Q: The target is a DUF1659 domain-containing protein from Peptostreptococcus.

Target sequence: MAQLRDRKITLRVKLINGLNANGKPKYKTLSFKDINPAITEEQLLELGARLAGLQELELSDIYKSQVEKVVQA

Starting antibody Fv, numbered sequentially along each chain: VH: QVQLVQSGAEVKKPGSSVKVSCKASGGNLRYFITSWVRQAPGQGLEWMGWIFPFIDKTNYAQKFQGRVIITADESSNTAYMELNSLKSEDTAVYYCAKSIFYIGGRRLIKSLNNNNIWGQGTMVTVSS VL: DIVLTQTPLSLPVSLGDQASISCRSSQSVLTRYGDNFLHWYLQKPGQSPKLLIYKASNRASGVPDRFSGSGSGTDFTLKISRVEAEDLGVYFCSQTGPGGILTFGAGTKLELK

A model of the two together, with the target as the first chain:
């Protein structure tokens, strides 16, 4: 029976960091590994917003990246 | 919703130290910024510093740099503020708060500022 | 090093009066994104401060519509259209900037004549 194991969650905070030569946004992305799997979407939003505030950059997007290993039970 | 409950009142002598606790419930202290603010009797509010456990970062008001230590114990979901070398001028109510910070990305965090949460306060009296 | 100056420091009123409290900042609190990081709190005797207005003009949850905030940059005003007994106390303005340095005004005591 197949199972999922070893869940790894990474928080990515995408920030606007100026404009490129074409007038389009340039981005800076912060990554935070080993996020507790019990974290809620509301906690992720609050966390990303606070991290953006400390960087003095406008928040573009917050991502939860999740990787799991598929194994045979 | 987050609630913050502080330790009880303390009476201290000049030159000693005090450590006030602030236990969070209904939320995880790791994921928000906890500020410490004091208020001397009949006086205004004075920011002392904050801690953001997620990134292990503290920031102290210049007036208190070198005298205040703000820490967090994630296992007990409790923040602490320690003030050293107490003087009579340090007599005050000490508050912990999940206070408002600059928040970018207006559309993502619409509800956060409506839930600014303060502890009940801890009276610290410094007298000889 | 932002200094917030509140006026008046004491505001005697009768119930039902309109009240107006000013907060002036030594530097602009307007972000490049159009937000003013200036907030208003009410502290009633024996209580913790309670948020009334955030980002200059937004009422916090549960705050009556008789409270309104206005202003931008360096000059901010809190108005109460009809003062009620529950509105008495000390009002503080506060600023929060990027990088997490907070300051408070000295407070305005709203009290009965």
């Amino acid at each position: 029976m197949a199972q999922l194991r070893d869940r790894k969650i990474t928080l990515r905070v995408k920030l606007i960091n100026g404009l490129n030569a074409n007038g389009k946004p340039k981005y800076k992305t912060l990554s935070f590994k080993d996020i507790n799997p019990a974290i809620t979407e509301e906690q992720l939003l609050e966390l990303g917003a606070r991290l953006a505030g400390l960087q003095e950059l406008e928040l573009s997007d917050i991502y939860k990246s999740q990787v799991e290993k598929v194994v045979q039970a | 919703q987050v609630q913050l409950v502080q330790s009880g009142a303390e009476v201290k002598k000049p030159g000693s130290s005090v450590k006030v606790s602030c236990k969070a419930s209904g939320g995880n202290l790791r994921y928000f910024i906890t500020s410490w603010v004091r208020q001397a009797p009949g006086q205004g509010l004075e920011w002392m510093g904050w801690i953001f456990p997620f990134i292990d970062k503290t920031n102290y008001a210049q007036k208190f740099q070198g005298r205040v230590i703000i820490t967090a114990d994630e296992s007990s979901n409790t923040a602490y503020m320690e003030l050293n070398s107490l003087k009579s001028e340090d007599t005050a109510v000490y508050y912990c708060a999940k206070s408002i910070f600059y928040i970018g990305g207006r559309r993502l965090i619409k509800s956060l500022n409506n839930n600014n949460i303060w502890g009940q306060g801890t009276m610290v009296t410094v007298s000889s | 090093d932002i200094v917030l100056t509140q006026t008046p420091l004491s505001l005697p009123v009768s119930l039902g009066d309109q009240a107006s409290i000013s907060c002036r900042s030594s530097q602009s609190v307007l972000t490049r994104y159009g937000d003013n990081f200036l907030h208003w709190y009410l502290q009633k005797p024996g209580q913790s401060p309670k948020l009334l207005i955030y980002k200059a003009s937004n009422r916090a949850s549960g705050v009556p519509d008789r409270f309104s905030g206005s202003g931008s940059g360096t000059d901010f005003t809190l108005k109460i259209s009809r003062v009620e007994a529950e509105d008495l106390g000390v009002y503080f303005c506060s600023q929060t900037g990027p990088g997490g340095i907070l300051t408070f005004g000295a407070g305005t005591k709203l009290e009965l004549k």

A: All structures and binding effects here are computed from modelled interfaces, not measured.

Q: VH Tyr102, in CDR-H3, rests on target Gly53. Is Y102R an upgrade over the starting sequence?

A: Yes, a predicted upgrade, and it becomes the parent sequence. Arg102 forms a salt bridge with target Glu56, so charge pairing probably offers more than the ring did.

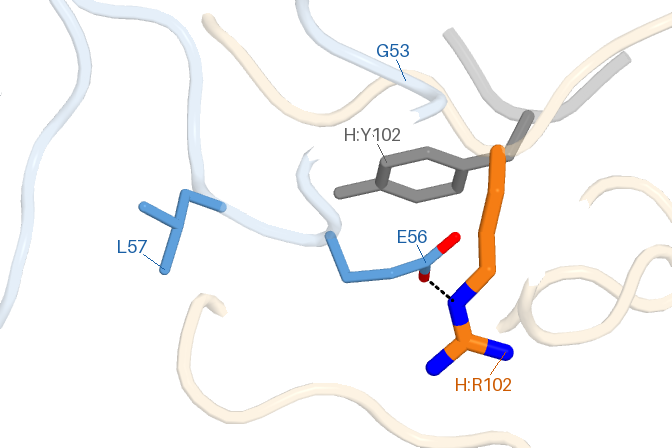
VH Y102R with target Gly53, Glu56 and Leu57; close-ups show old side chains gray, new ones orange and target residues blue. Each close-up shows one of several predicted models, with close polar atoms joined by dashes; the text counts only contacts that most of the models share.

Q: VH Ile33, in CDR-H1, touches target Arg50; VH Leu29 and VL Ala56 make no steady contact. How does VH L29I and I33F with VL A56V rank?

A: Above the parent sequence in predicted binding, so all three are kept. Phe33 reaches target Leu54 as well as Arg50, while the other two still lack contacts. The broader hydrophobic surface may help, though its effect isn't isolated.

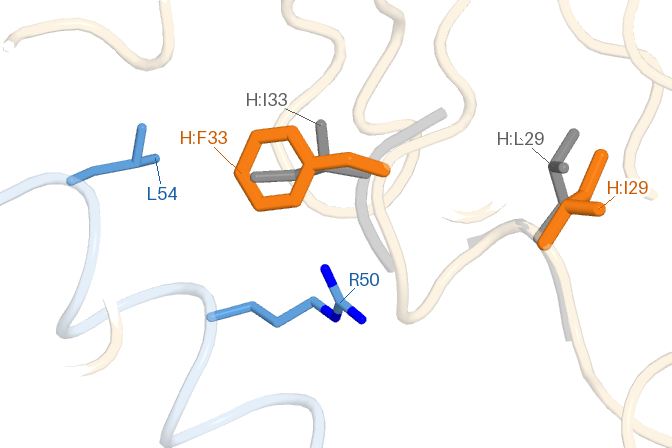
VH I33F and L29I with target Arg50 and Leu54.

Q: With VH Phe33 against target Arg50 and Leu54, does F33Y make a weaker or stronger partner?

A: Weaker, the predictions suggest. Tyr33 keeps Arg50 but loses Leu54, perhaps because its hydroxyl suits that nonpolar spot poorly.

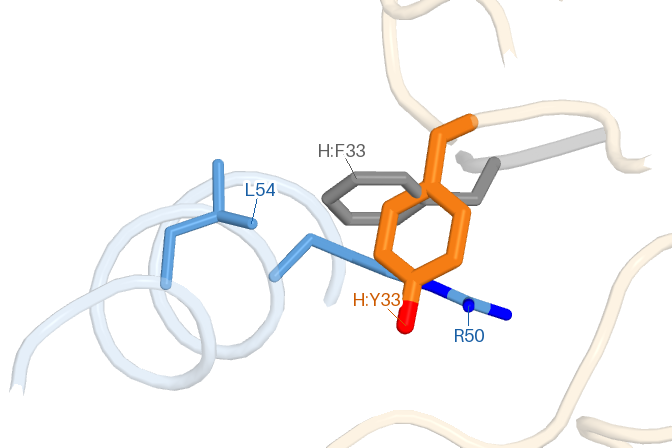
VH F33Y with target Arg50 and Leu54.

Q: Besides those Phe33 contacts, VH Phe32 grazes target Glu46 and Arg50, and VH Ile109 grazes target Leu59. Are F32V, F33M and I109N together an upgrade?

A: No, a predicted sideways move, so the parent sequence stays. Val32 meets Glu46, Met33 retains only Leu54, and Asn109 has no steady contact, while VH Leu108 picks up Leu59. Gains and losses may cancel.

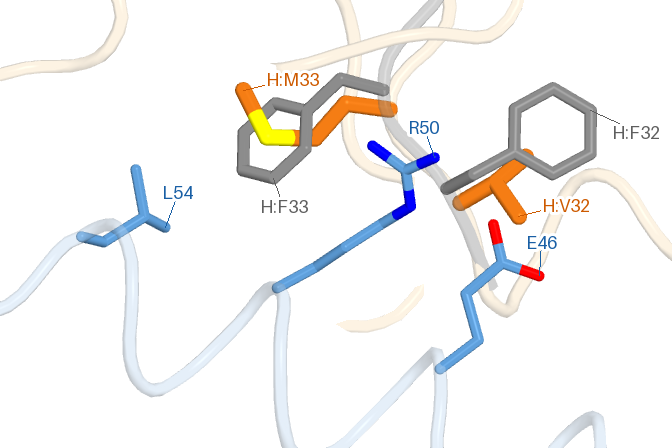
VH F33M and F32V with target Glu46, Arg50 and Leu54.

Q: VH Lys98 pairs with target Glu46, close to the like-charged Arg50, and VH Gly105 skims target Glu58 and Leu59. Where does K98N with G105Q rank?

A: Far below the parent sequence in predicted binding. Gln105 lies against Leu59, but neutral Asn98 loses the salt bridge, and VH Ser99 loses its backbone hydrogen bond to Arg50. The missing charge pair is a plausible cause, though both substitutions may contribute.

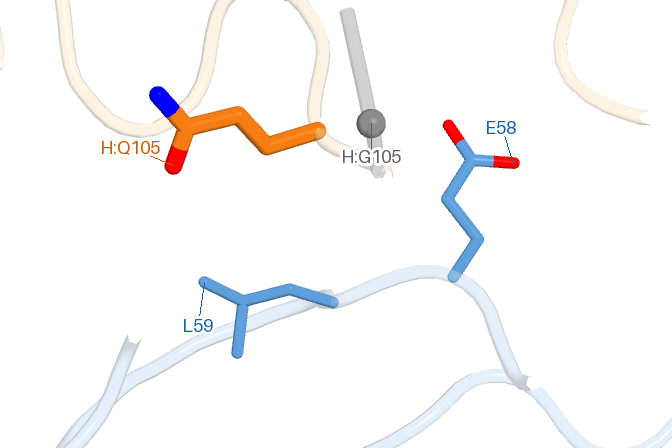
VH G105Q with target Glu58 and Leu59.

Q: VH Gly104 brushes target Glu58 and Leu59, and VH Leu112 sits on target Leu45. Is G104S with L112Y weaker or stronger?

A: Weaker, as modelled. Ser104 makes the same faint contacts, but Tyr112 makes no steady one, and the Ser99 bond goes again. The bulkier ring may not fit where leucine does.

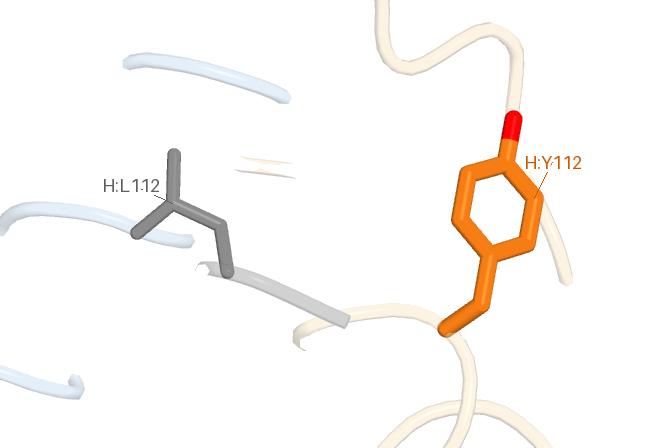
VH L112Y, with the old binder laid onto the new pose and no target residue close enough to draw.

Q: VH Lys98 bridges to target Glu46, VH Ile103 touches target Ala49, and VL Tyr33, in CDR-L1, covers target Leu57 and Glu58. Is VH K98R and I103V with VL Y33K an upgrade?

A: No, a predicted downgrade. Val103 keeps Ala49, but VL Lys33 keeps only Glu58, and Arg98 loses the salt bridge. Positive charge alone seems insufficient at VH 98, though the blame cannot be divided.

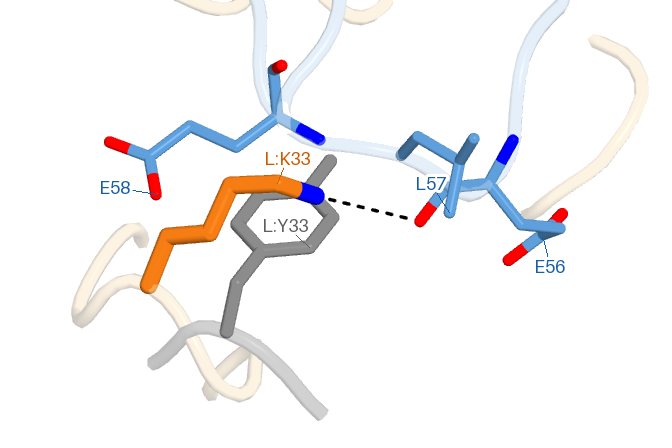
VL Y33K with target Glu56, Leu57 and Glu58.

Q: VL Pro98, in CDR-L3, leans on target Glu56. How does P98G rank?

A: Far below the parent sequence in the predictions. Gly98 scarcely reaches Glu56, and CDR-H3 contacts rearrange. Proline probably supplies both a small contact surface and a loop constraint that glycine lacks.

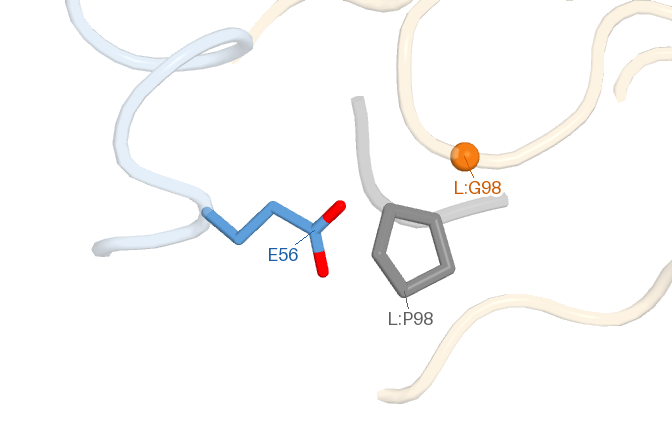
VL P98G with target Glu56.

Q: VH Phe101 lies over target Gly53 and Leu54, while VH Gly104 only skims target Glu58 and Leu59. Is F101I with G104P weaker or stronger?

A: Stronger, by prediction, and this becomes the parent sequence. Ile101 settles against target Ala49 and Arg50, Pro104 meets target Glu56 and Leu57, and VH Ile103 gains Leu59. A smaller branched side chain and a stiffer backbone may together seat CDR-H3 better.

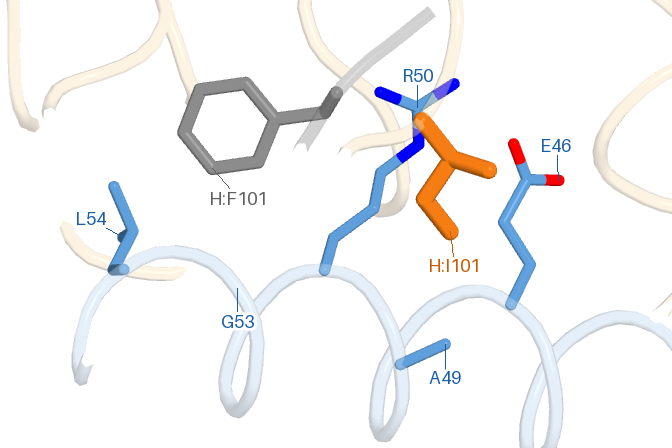
VH F101I with target Glu46, Ala49, Arg50, Gly53 and Leu54.

Q: VH Tyr31 nestles against target Ile39, Gln43 and Leu47. Is Y31F an upgrade?

A: No, a large predicted downgrade. Phe31 touches the same residues, so the contacts don't explain it, but the hydroxyl apparently matters.

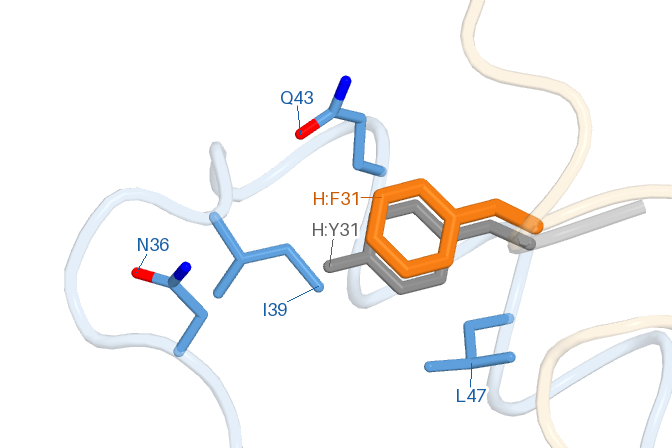
VH Y31F with target Asn36, Ile39, Gln43 and Leu47.

Q: VL Pro98 now only grazes target Glu56. Where does P98L rank?

A: Far below the parent sequence in modelled binding. Leu98 presses against Glu56, but VH Arg102 and Pro104 both lose that residue. With glycine also faring badly, proline's particular shape probably helps the neighbouring loops fit together.

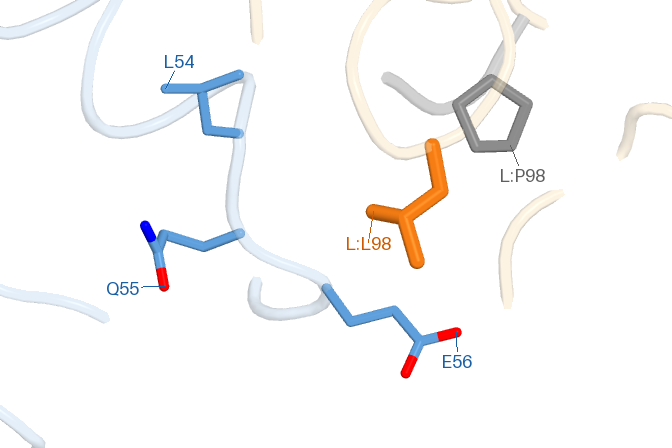
VL P98L with target Leu54, Gln55 and Glu56.

Q: VH Phe54, in CDR-H2, contacts target Phe32, Ile35, Leu47 and Leu51. VH Asn28 brushes target Gln43, and VH Gly105 brushes target Glu58. Is N28S with F54M and G105L weaker or stronger?

A: Far weaker in prediction, with no reliable bound arrangement to inspect. Removing the ring from that hydrophobic patch is a reasonable suspect, but isn't tested alone.

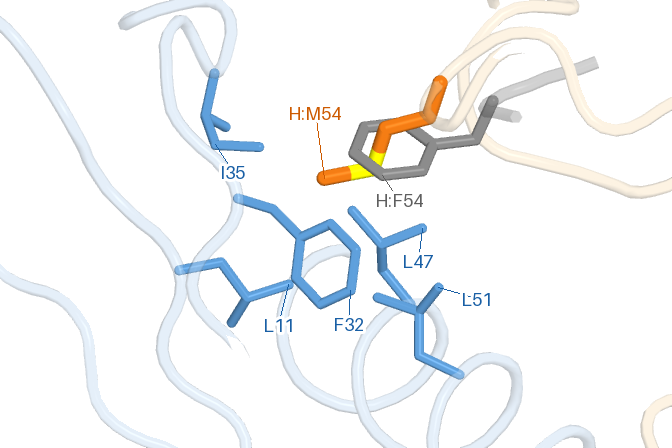
VH F54M with target Leu11, Phe32, Ile35, Leu47 and Leu51.

Q: VH Phe52 spans target Leu47, Arg50, Leu51 and Leu54. VH Phe32 also meets Arg50, and VH Ile100 grazes it. Are F32L, F52R and I100E together an upgrade?

A: No, a large predicted downgrade, and the binder's placement is uncertain. Arg52 would put a charge among leucines and beside another arginine, which is likely costly, although the other substitutions could contribute.

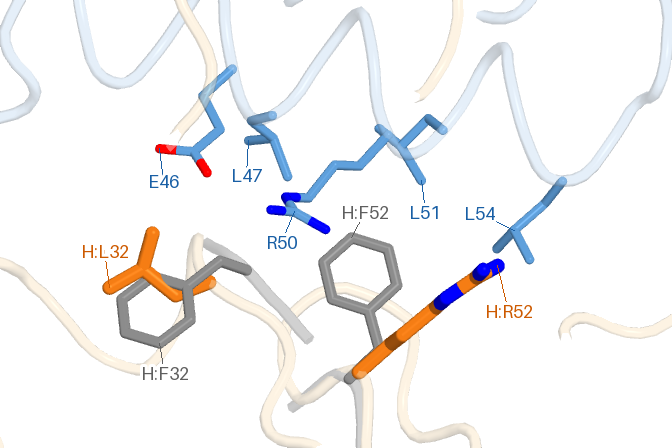
VH F52R and F32L, with the variant laid onto the earlier pose beside target Glu46, Leu47, Arg50, Leu51 and Leu54.

Q: VH Ile101 sits against target Ala49 and Arg50. How does the reversion I101F rank?

A: Far below the parent sequence, as computed. Phe101 makes only glancing contact with Arg50, and VH Ile103 loses target Leu59. This isolates isoleucine's value when Pro104 is present, probably a better fit against the target helix.

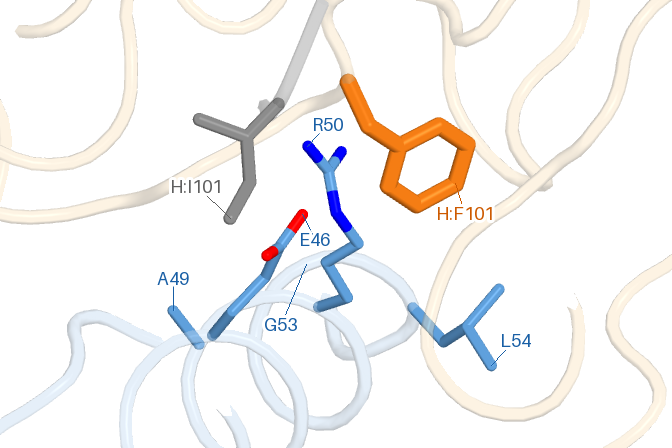
VH I101F with target Glu46, Ala49, Arg50, Gly53 and Leu54.

Q: VH Leu112 touches target Leu45 and Glu46, and VL Arg32 skims target Leu57. Is VH L112Y with VL R32L weaker or stronger?

A: Much weaker, the modelling suggests. Neither new residue holds a contact, and VH Phe52 and Ser99 lose target Arg50. Both variants containing Tyr112 decline, which implicates it without isolating it.

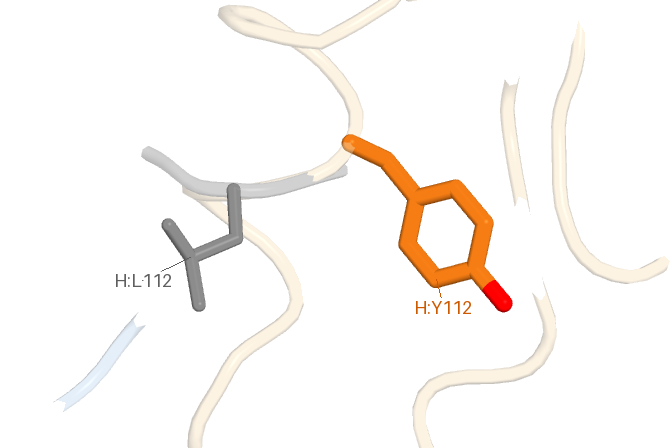
VH L112Y, with the old binder laid onto the new pose and no target residue near enough to show.

Q: VL Tyr33 still covers target Leu57 and Glu58. Is Y33K alone an upgrade?

A: No, a large predicted downgrade, with no dependable model of the complex. Lysine might seem to suit Glu58, but this loop of the target probably needs the ring's broad surface more.

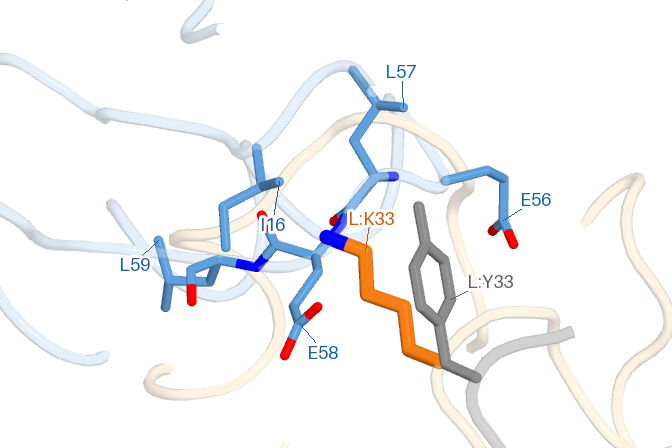
VL Y33K, with the variant laid onto the earlier pose beside target Ile16, Glu56, Leu57, Glu58 and Leu59.

Q: VH Ile100 lightly touches target Arg50. Where does I100R rank?

A: Far below the parent sequence in predicted binding. Arg100 finds no steady contact, VH Lys98 loses its bridge to target Glu46, and VH Phe52 loses Arg50. Extra positive charge near Arg50 may unsettle the region.

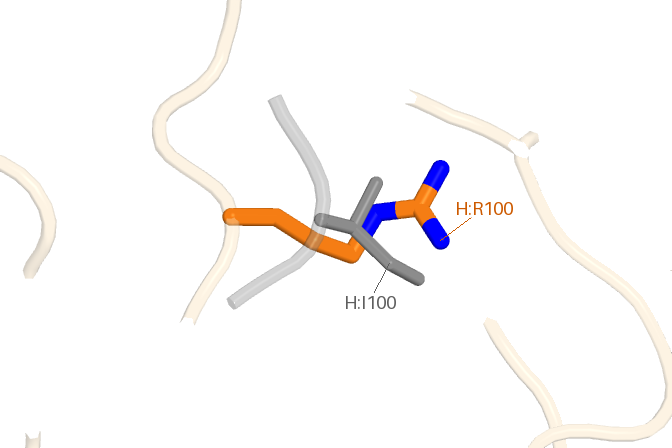
VH I100R, with no target residue close enough to draw.

Q: Which design is best overall?

A: The one carrying VH L29I, I33F, F101I, Y102R and G104P with VL A56V. It has a confidently modelled interface and is predicted to bind far better than the start.

Final sequence: VH: QVQLVQSGAEVKKPGSSVKVSCKASGGNIRYFFTSWVRQAPGQGLEWMGWIFPFIDKTNYAQKFQGRVIITADESSNTAYMELNSLKSEDTAVYYCAKSIIRIPGRRLIKSLNNNNIWGQGTMVTVSS VL: DIVLTQTPLSLPVSLGDQASISCRSSQSVLTRYGDNFLHWYLQKPGQSPKLLIYKVSNRASGVPDRFSGSGSGTDFTLKISRVEAEDLGVYFCSQTGPGGILTFGAGTKLELK

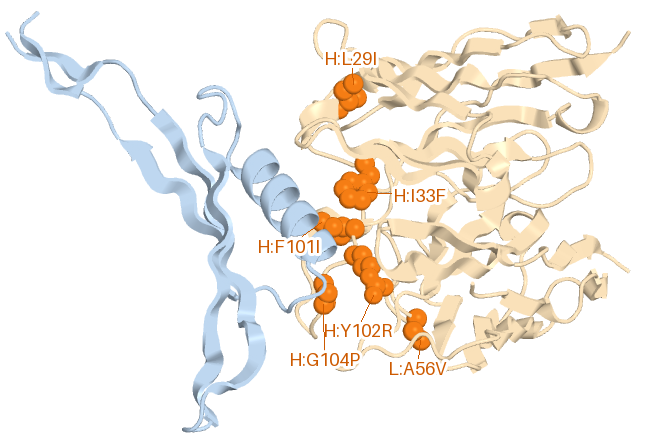
The final complex, with the target pale blue, the binder pale orange and side chains that differ from the start as orange spheres.

Q: What does this target want from a binder?

A: The predictions favor hydrophobic cover for its helix: VH Phe33, Trp50, Phe52 and Phe54 across target Leu47, Arg50, Leu51 and Leu54, branched VH Ile101 and Ile103 at target Ala49, and VH Leu112 at target Leu45. They favor tyrosine at VH 31, beside target Ile39 and Gln43, and at VL 33, over target Leu57 and Glu58.

Positive charge is favored where it finds a partner, VH Lys98 with target Glu46 and VH Arg102 with target Glu56. Proline suits VL 98 and, alongside Ile101, VH 104.

The predictions argue against tyrosine at VH 33, phenylalanine at VH 31 or 101, arginine at VH 100, lysine at VL 33, and glycine or leucine at VL 98. Less certainly, they discourage tyrosine at VH 112 and replacing VH Phe52, Phe54 or Lys98.